Shaping a nanobody against a toxin

A histidine stands out on one helix of this target, a toxin, because its ring can both make hydrogen bonds and rest against nonpolar side chains. The site around it mixes leucines, an isoleucine and a phenylalanine with acidic and basic residues. Every structure and outcome here is computed, and none comes from a binding measurement.

The toxin's sequence is MVQCKFTNSAKRDLEDITDYTLKHWGRQQTIKYLDEIHNKAMALSLNPNIGTLRNDIYPTLLSFPTKKHILYYLKQEYGIIIVRVLHKHMYYKLHNFPNLNNLK

The starting nanobody is QVQLVESGGGMVQPGGSLRLSCAASGFIFSDYMMSWVRRAPGKGPEWVSYIFYTFGLGLYADSVKGRFTISRDNAKNTLYLQMNSLKPEDTALYYCARTDTSTYKDDYWGQGTQVTVSS

The two are predicted to dock like this:
Amino acid sequence: MVQCKFTNSAKRDLEDITDYTLKHWGRQQTIKYLDEIHNKAMALSLNPNIGTLRNDIYPTLLSFPTKKHILYYLKQEYGIIIVRVLHKHMYYKLHNFPNLNNLK
Amino acid sequence: QVQLVESGGGMVQPGGSLRLSCAASGFIFSDYMMSWVRRAPGKGPEWVSYIFYTFGLGLYADSVKGRFTISRDNAKNTLYLQMNSLKPEDTALYYCARTDTSTYKDDYWGQGTQVTVSS
Repeated sequence: MVQCKFTNSAKRDLEDITDYTLKHWGRQQTIKYLDEIHNKAMALSLNPNIGTLRNDIYPTLLSFPTKKHILYYLKQEYGIIIVRVLHKHMYYKLHNFPNLNNLK
Repeated sequence: QVQLVESGGGMVQPGGSLRLSCAASGFIFSDYMMSWVRRAPGKGPEWVSYIFYTFGLGLYADSVKGRFTISRDNAKNTLYLQMNSLKPEDTALYYCARTDTSTYKDDYWGQGTQVTVSS
């Protein structure tokens, strides 16, 4: 059974996205967008290699865009783990991925 | 068919806490996003909180954010609402609702559980 897990950092990212979109777009658009993110994450768990390799950030890290954000994830034996969900215009740096060696 | 049964309501003093439960049956609970909606005396329904499928991501109305926590146990087919720091304005009939995944609108509700916050 293929699984898609989220790190605590990715969960916090989703909470921030939720708060922003609820304030600016309202409840229905927020629910729709979160469902779109969820469905994309599930699709990636089934076919992880469609993402873009980001060895420049961390070895074997993959990324895949949603409408406004990028899912950053790693392949695992059980499927994938989403490590961050960052806005497309956010300039990333290594400190945005502080400890990928101890994933849950 | 689809059944949602709320419980855990009651009378509590301001500043107190309550935990609401919603027992779900007649559908695959883990496949649905769920919400809490409340109806205060003389008012229409007010959305309170919403929970995503599996990992507990919650959305909250501004009036309850920081005080209420939505959660779910998919193994027990149960939705929860932990209500802390209750205020008199939280007095309402609280409904558990299921969100249709194609329309993103609530399609089934329970009978509600009454929460009364007063001295």

Residues are numbered sequentially along each chain, without an antibody scheme. At the start, the binder's CDR2 loop lays F52, F55, L57 and L59 over a patch that includes target F6, L14, T18 and L34. Binder M33 in CDR1, Y50 in CDR2 and Y104 in CDR3 gather at target I31, while framework W47 meets target L22 and R27. A script chooses the mutations, and each trial applies them to the running best, initially this design.

1. What does F52Y+L57I+K105E do? In CDR2, F52 rests on target L34 and D35, and L57 on target L14, E15 and L34, while K105 in CDR3 grazes target Q28. The predicted effect is negative, so the starting design stays. Y52 finds a hydrogen bond to the backbone of target I31, but I57 keeps only target L14. Isoleucine's branching near the backbone may cost it reach, though any of the mutations could be responsible.

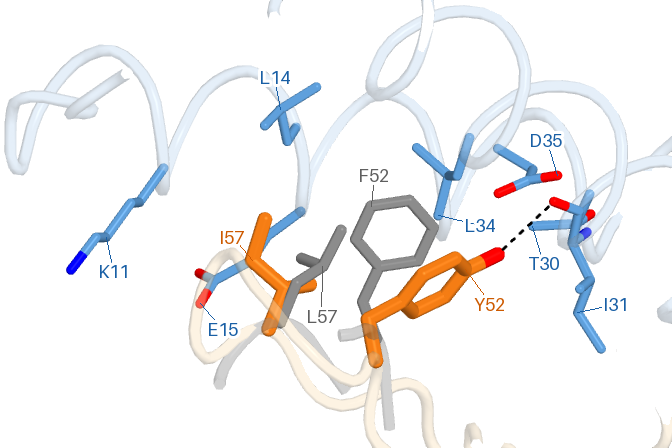
F52Y+L57I near target L14, I31 and L34, with old side chains gray, new ones orange and target residues blue. Each close-up shows one of several predicted models, with close polar atoms joined by dashes; only those that persist from model to model count as bonds in the text.

2. How does L57I+L59D+T101I fare? Binder L57 covers target L14, E15 and L34, binder L59 covers target T18 and L34, and T101 in CDR3 brushes target D35. This is a large predicted loss. The variant cannot be placed reliably on the toxin, perhaps because aspartate at 59 brings a charge into largely nonpolar surroundings.

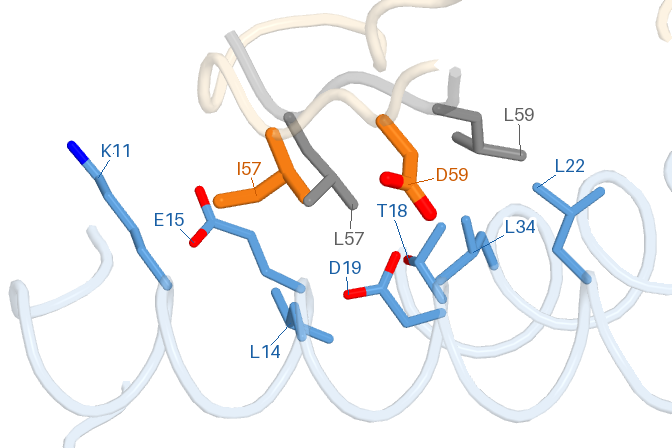
L57I+L59D beside target L14, T18 and L34.

3. What comes of F52S+Y104Q? Binder F52 lies on target L34 and D35, and binder Y104 spans target I31, K32 and D35, hydrogen bonding to the aspartate. By the model, the variant is less likely to bind. S52 has no lasting contact, and Q104 touches target Q28, I31 and K32 without the bond to D35. Removing both rings probably leaves less of the helix covered.

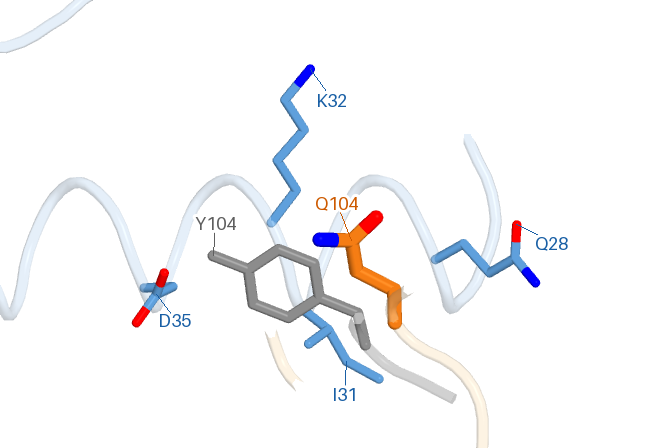
Y104Q with target Q28, I31, K32 and D35.

4. And Y53N+Y104S? Both binder tyrosines hydrogen bond to target D35, and Y53, in CDR2, also leans on target H38. The result is a poorer predicted binder. N53 and its neighbor T54 now hydrogen bond to target H38, while S104 touches target Q28 and I31. The new bonds apparently fail to make up for what the tyrosines supply in this pose.

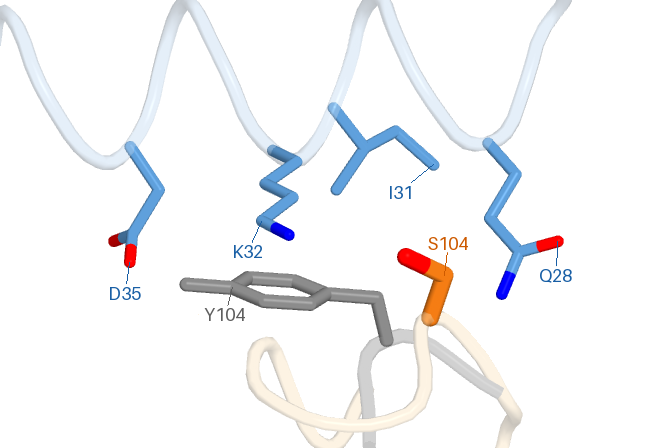
Y104S facing target Q28, I31 and D35.

5. What happens with F55D alone? This CDR2 phenylalanine sits against target F6 and L14. The mutation brings a predicted gain and becomes part of the running best. D55 hydrogen bonds to target H38, and the nanobody shifts: binder L57 moves from target L14 to F6, binder W47 trades target R27 for T18, and binder S35 bonds to R27. A short carboxylate is a natural partner for histidine, so both that pairing and the new pose may contribute.

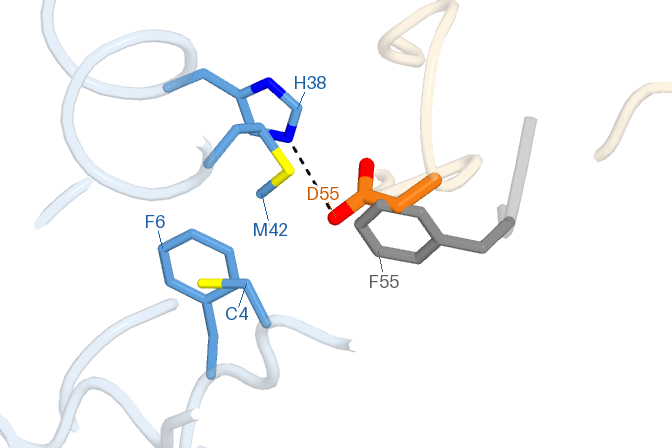
F55D near target F6 and H38, with the old binder laid onto the new pose.

6. Where does F52Y+T54I+Y104F lead? Binder F52 now rests on target L34 and H38, binder T54 skims H38, and binder Y104 still bonds to target D35. The variant is far less likely to bind, by the model. Y52 bonds to the target backbone and I54 reaches target F6, but the pose moves and binder D55 loses its bond to H38. F104, lacking a hydroxyl, cannot bond to D35. These losses may outweigh the additions.

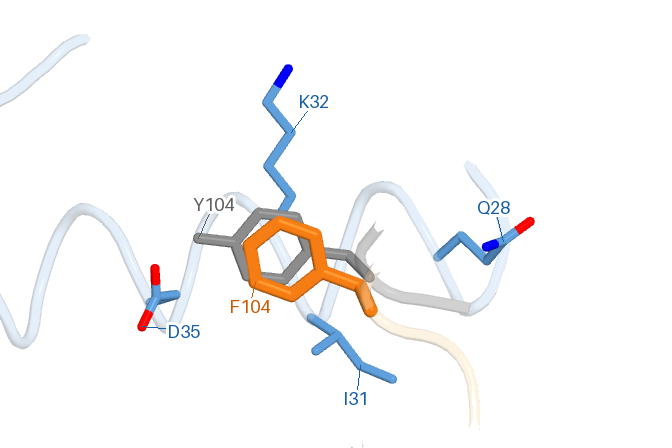
Y104F alongside target I31, K32 and D35.

7. What about Y50R+F52I+L57R, all in CDR2? Y50 lies against target I31 and L34, F52 against target L34 and H38, and L57 against target F6 and K11. The predicted effect is strongly negative. No dependable pose emerges, plausibly because the arginines put charge against nonpolar surface, one of them near the target's positive K11.

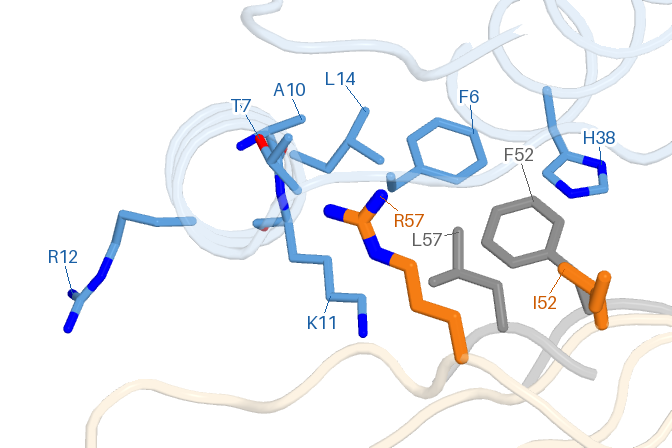
L57R+F52I near target F6, K11 and H38, with the variant laid onto the earlier design's pose.

8. What does Y50F change? It removes only the hydroxyl from the binder ring that covers target I31 and L34. The answer is a predicted loss. F50 keeps I31 but leaves L34, and binder Y60 loses a backbone hydrogen bond to target E15, although binder K65 gains a salt bridge to target D19. The hydroxyl may help seat this stretch of the nanobody.

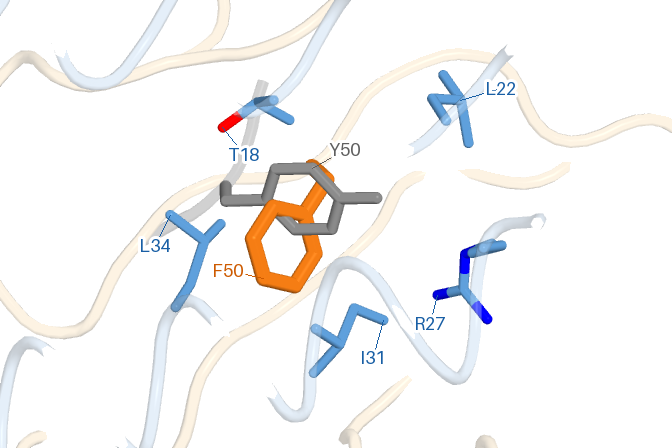
Y50F among target T18, R27, I31 and L34.

9. How does M33L+T99D turn out? M33 in CDR1 touches target I31 and D35, and T99 in CDR3 touches I31. The pair makes a better predicted binder and is carried forward. Both new side chains stay on target I31, and binder T101 settles against target D35, while binder T103 and Y104 lose their hydrogen bonds to the target. These contacts do not readily explain the improvement, though attraction between D99 and nearby target R27 is one possibility.

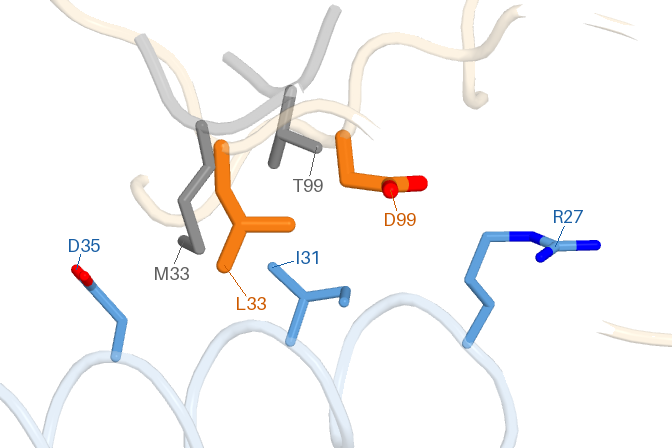
M33L+T99D with target R27, I31 and D35.

10. What follows from F52N+Y53K? Binder F52 covers target L34 and H38, and binder Y53 hydrogen bonds to target D35. Against the new running best, this is a large predicted loss. The model finds no convincing placement. A small amide may be a poor substitute for the ring on target L34, but the lysine could also be at fault.

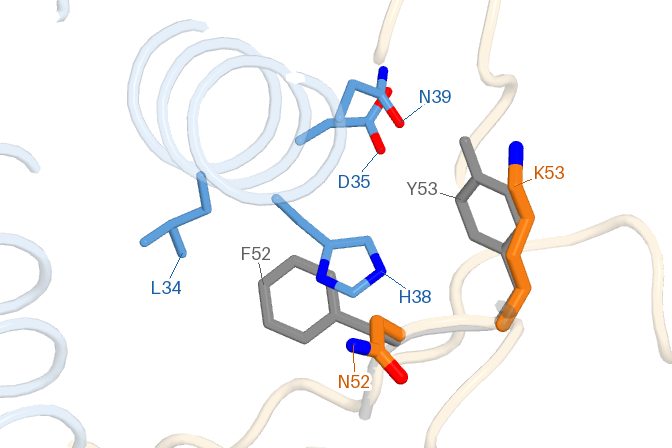
F52N+Y53K next to target L34, D35 and H38.

11. What is the effect of F52M+D55T? Both binder positions meet target H38, D55 through a hydrogen bond, and F52 also covers target L34. The variant is a much poorer predicted binder. Yet M52 keeps the same partners, and T55 bonds to H38 while adding target C4, F6 and M42. The contacts do not account for this result, which may reflect the missing charge or the missing ring.

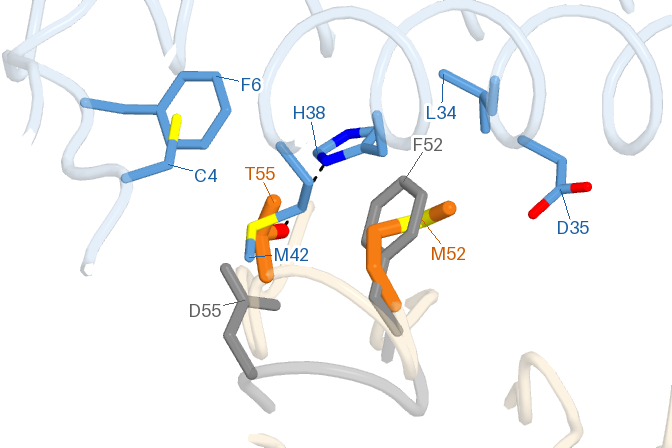
F52M+D55T among target C4, F6, L34, H38 and M42.

12. How does L57Y do alone? The binder's leucine nestles against target F6 and K11. By the model, binding becomes far less likely. There is no trustworthy pose to inspect, but a tyrosine ring may simply be too bulky for the space that leucine fills.

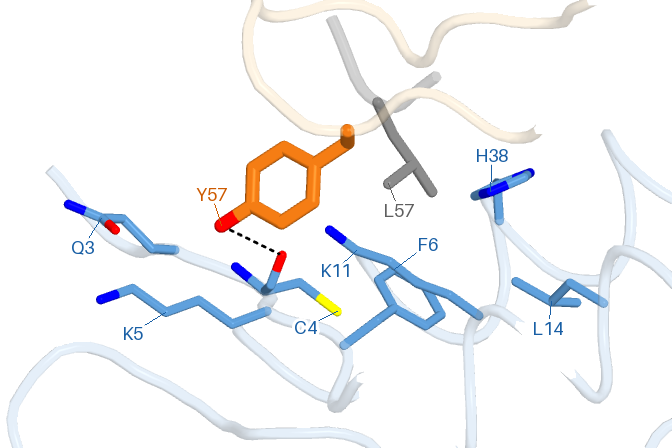
L57Y near target F6, K11 and L14.

13. And L57E+T101Y? Binder L57 has those same partners, target F6 and K11, while binder T101 touches target I31 and D35. A large predicted loss follows, with no settled pose. Glutamate could in principle pair with K11, but it probably suits F6 badly, and the larger side chain at 101 may add crowding.

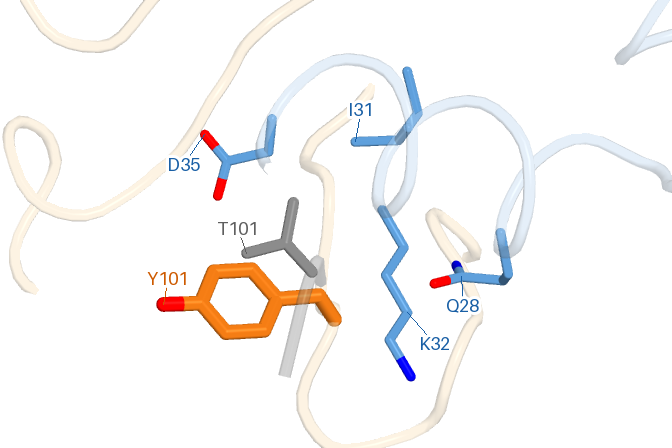
T101Y near target I31 and D35, with the variant laid onto the earlier design's pose.

14. What does F52W+D100H bring? Binder F52 sits on target L34 and H38, while D100 in CDR3 has no regular partner. The predicted effect is negative. W52 keeps both contacts and adds a hydrogen bond to H38, and H100 stays unengaged, but binder L59 loses target L34. The bigger ring may displace that leucine, although the charge removed at 100 could matter too.

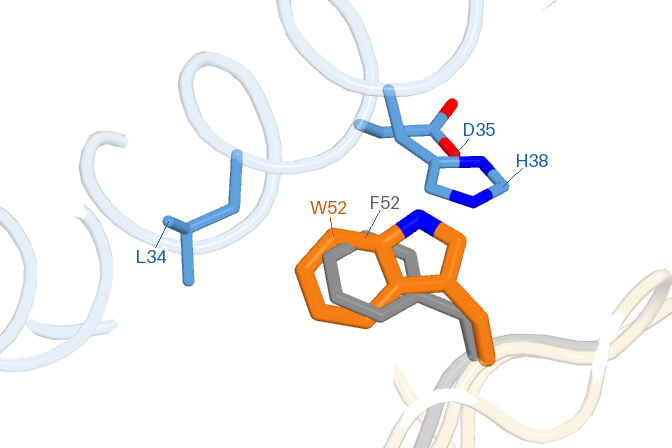
F52W against target L34, D35 and H38.

15. What if D55Y puts a ring back at binder position 55, where the aspartate hydrogen bonds to target H38? The variant is far less likely to bind, by the model. Y55 lies against target F6 and H38 without that bond. The pose shifts, binder W47 and Y50 leave target T18, and W47 loses its bond to target D19. As with the original phenylalanine, a ring here seems to encourage a less favorable seating.

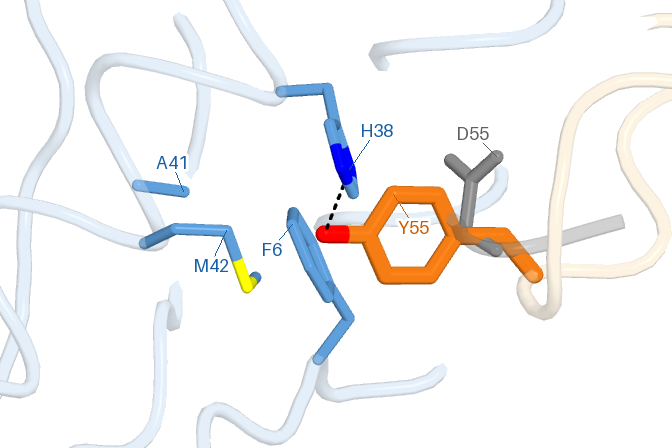
D55Y near target F6, H38 and M42, with the old binder laid onto the new pose.

16. How does L33D play out? This CDR1 leucine rests on target I31. The outcome is a large predicted loss, and the complex has no reliable pose. Methionine and leucine both offer I31 a nonpolar surface, whereas aspartate would probably have to shed water with little in return, close to the target's negative D35.

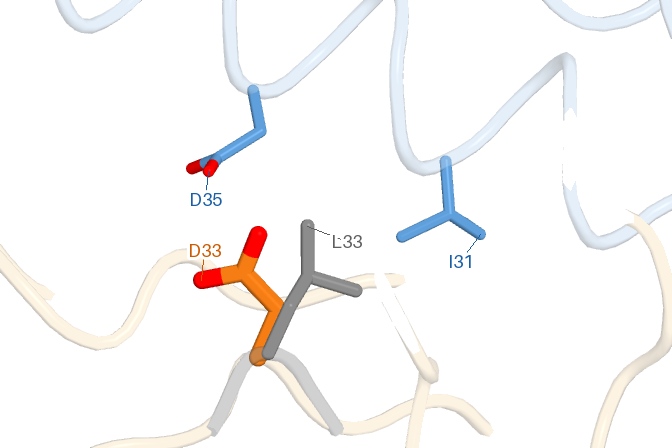
L33D by target I31 and D35, with the variant laid onto the earlier design's pose.

17. What does S30N+Y53P+G56D do? Binder Y53 hydrogen bonds to target D35, while S30 in CDR1 and G56 in CDR2 make no consistent contact. The predicted effect is positive, and all three join the running best. P53 gives up the bond and only grazes target H38, and N30 and D56 find no steady partners. Binder D55 now also rests against H38, while binder T101 leaves D35. Proline may stiffen CDR2 in a useful shape, but no single mutation can be credited.

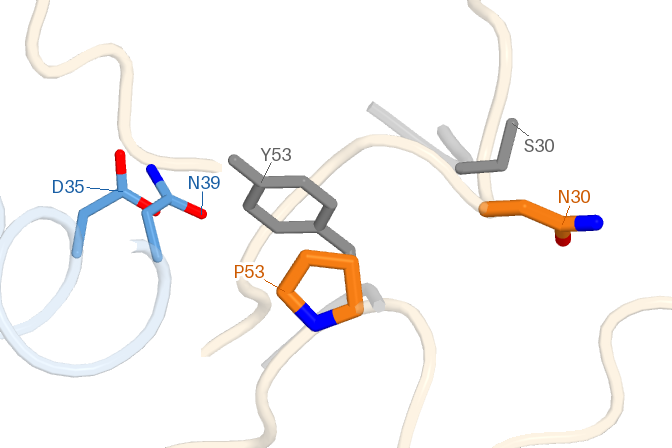
S30N+Y53P with target D35 and N39.

18. How does Y50T+T101A+Y104P compare? Binder Y50 now covers target T18, I31 and L34 and hydrogen bonds to target R27. In CDR3, T101 has no stable contact and Y104 just brushes target Q28. This is a much poorer predicted binder. T50 falls out of contact, binder W47 loses its bond to target D19, and A101 and P104 engage as little as their predecessors. Losing Y50 is the likeliest cause, though proline could also distort CDR3.

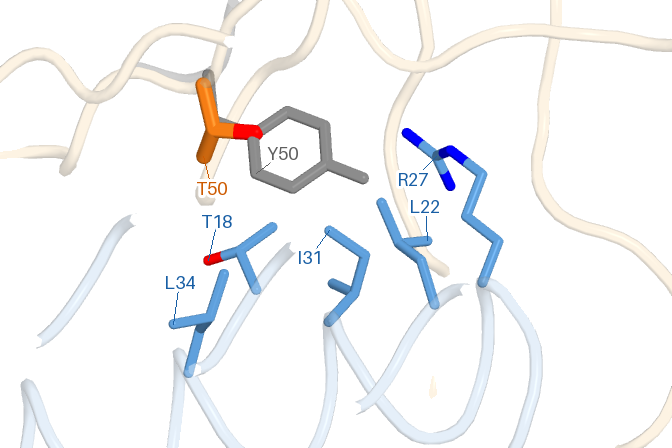
Y50T amid target T18, R27, I31 and L34.

The overall best comes from trial 17 and carries S30N+M33L+Y53P+F55D+G56D+T99D. By the model, it is far more likely to bind than the starting design, and its interface is predicted with confidence.

Its sequence is QVQLVESGGGMVQPGGSLRLSCAASGFIFNDYLMSWVRRAPGKGPEWVSYIFPTDDLGLYADSVKGRFTISRDNAKNTLYLQMNSLKPEDTALYYCARDDTSTYKDDYWGQGTQVTVSS

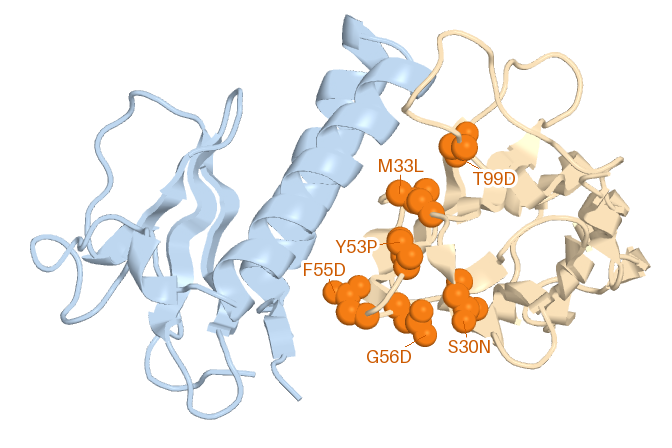
The whole final complex, with the target pale blue, the binder pale orange and side chains that differ from the start as orange spheres.

The predictions favor a nonpolar center with polar partners around it. In that center, binder L33 covers target I31, binder Y50 spans target T18, I31 and L34, and binder F52 lies on target L34 and H38. Binder L57 meets target F6 and K11, and binder L59 meets target L14, E15 and L34. Single mutations support leucine over aspartate at 33, tyrosine over phenylalanine at 50 and leucine over tyrosine at 57. The case for F52 and L59 is less direct, since their replacements always come with other mutations.

Around that center, the clearest predicted preference is for aspartate at binder position 55, hydrogen bonded to target H38. In the final model, target R27 also takes a salt bridge from binder D99 and hydrogen bonds from binder S35 and Y50. The framework contributes too, with W47 bonding to target D19, and Y60 and K65 engaging target E15.

The predictions argue against rings at binder position 55, against trimming Y50 or replacing F52, and against charge at 33 and probably at 50, 57 and 59. Extra contacts alone are a poor guide, as several variants add hydrogen bonds and still suffer a predicted loss. What the model favors is a binder that keeps target I31 and L34 covered while offering acidic side chains to target H38 and R27.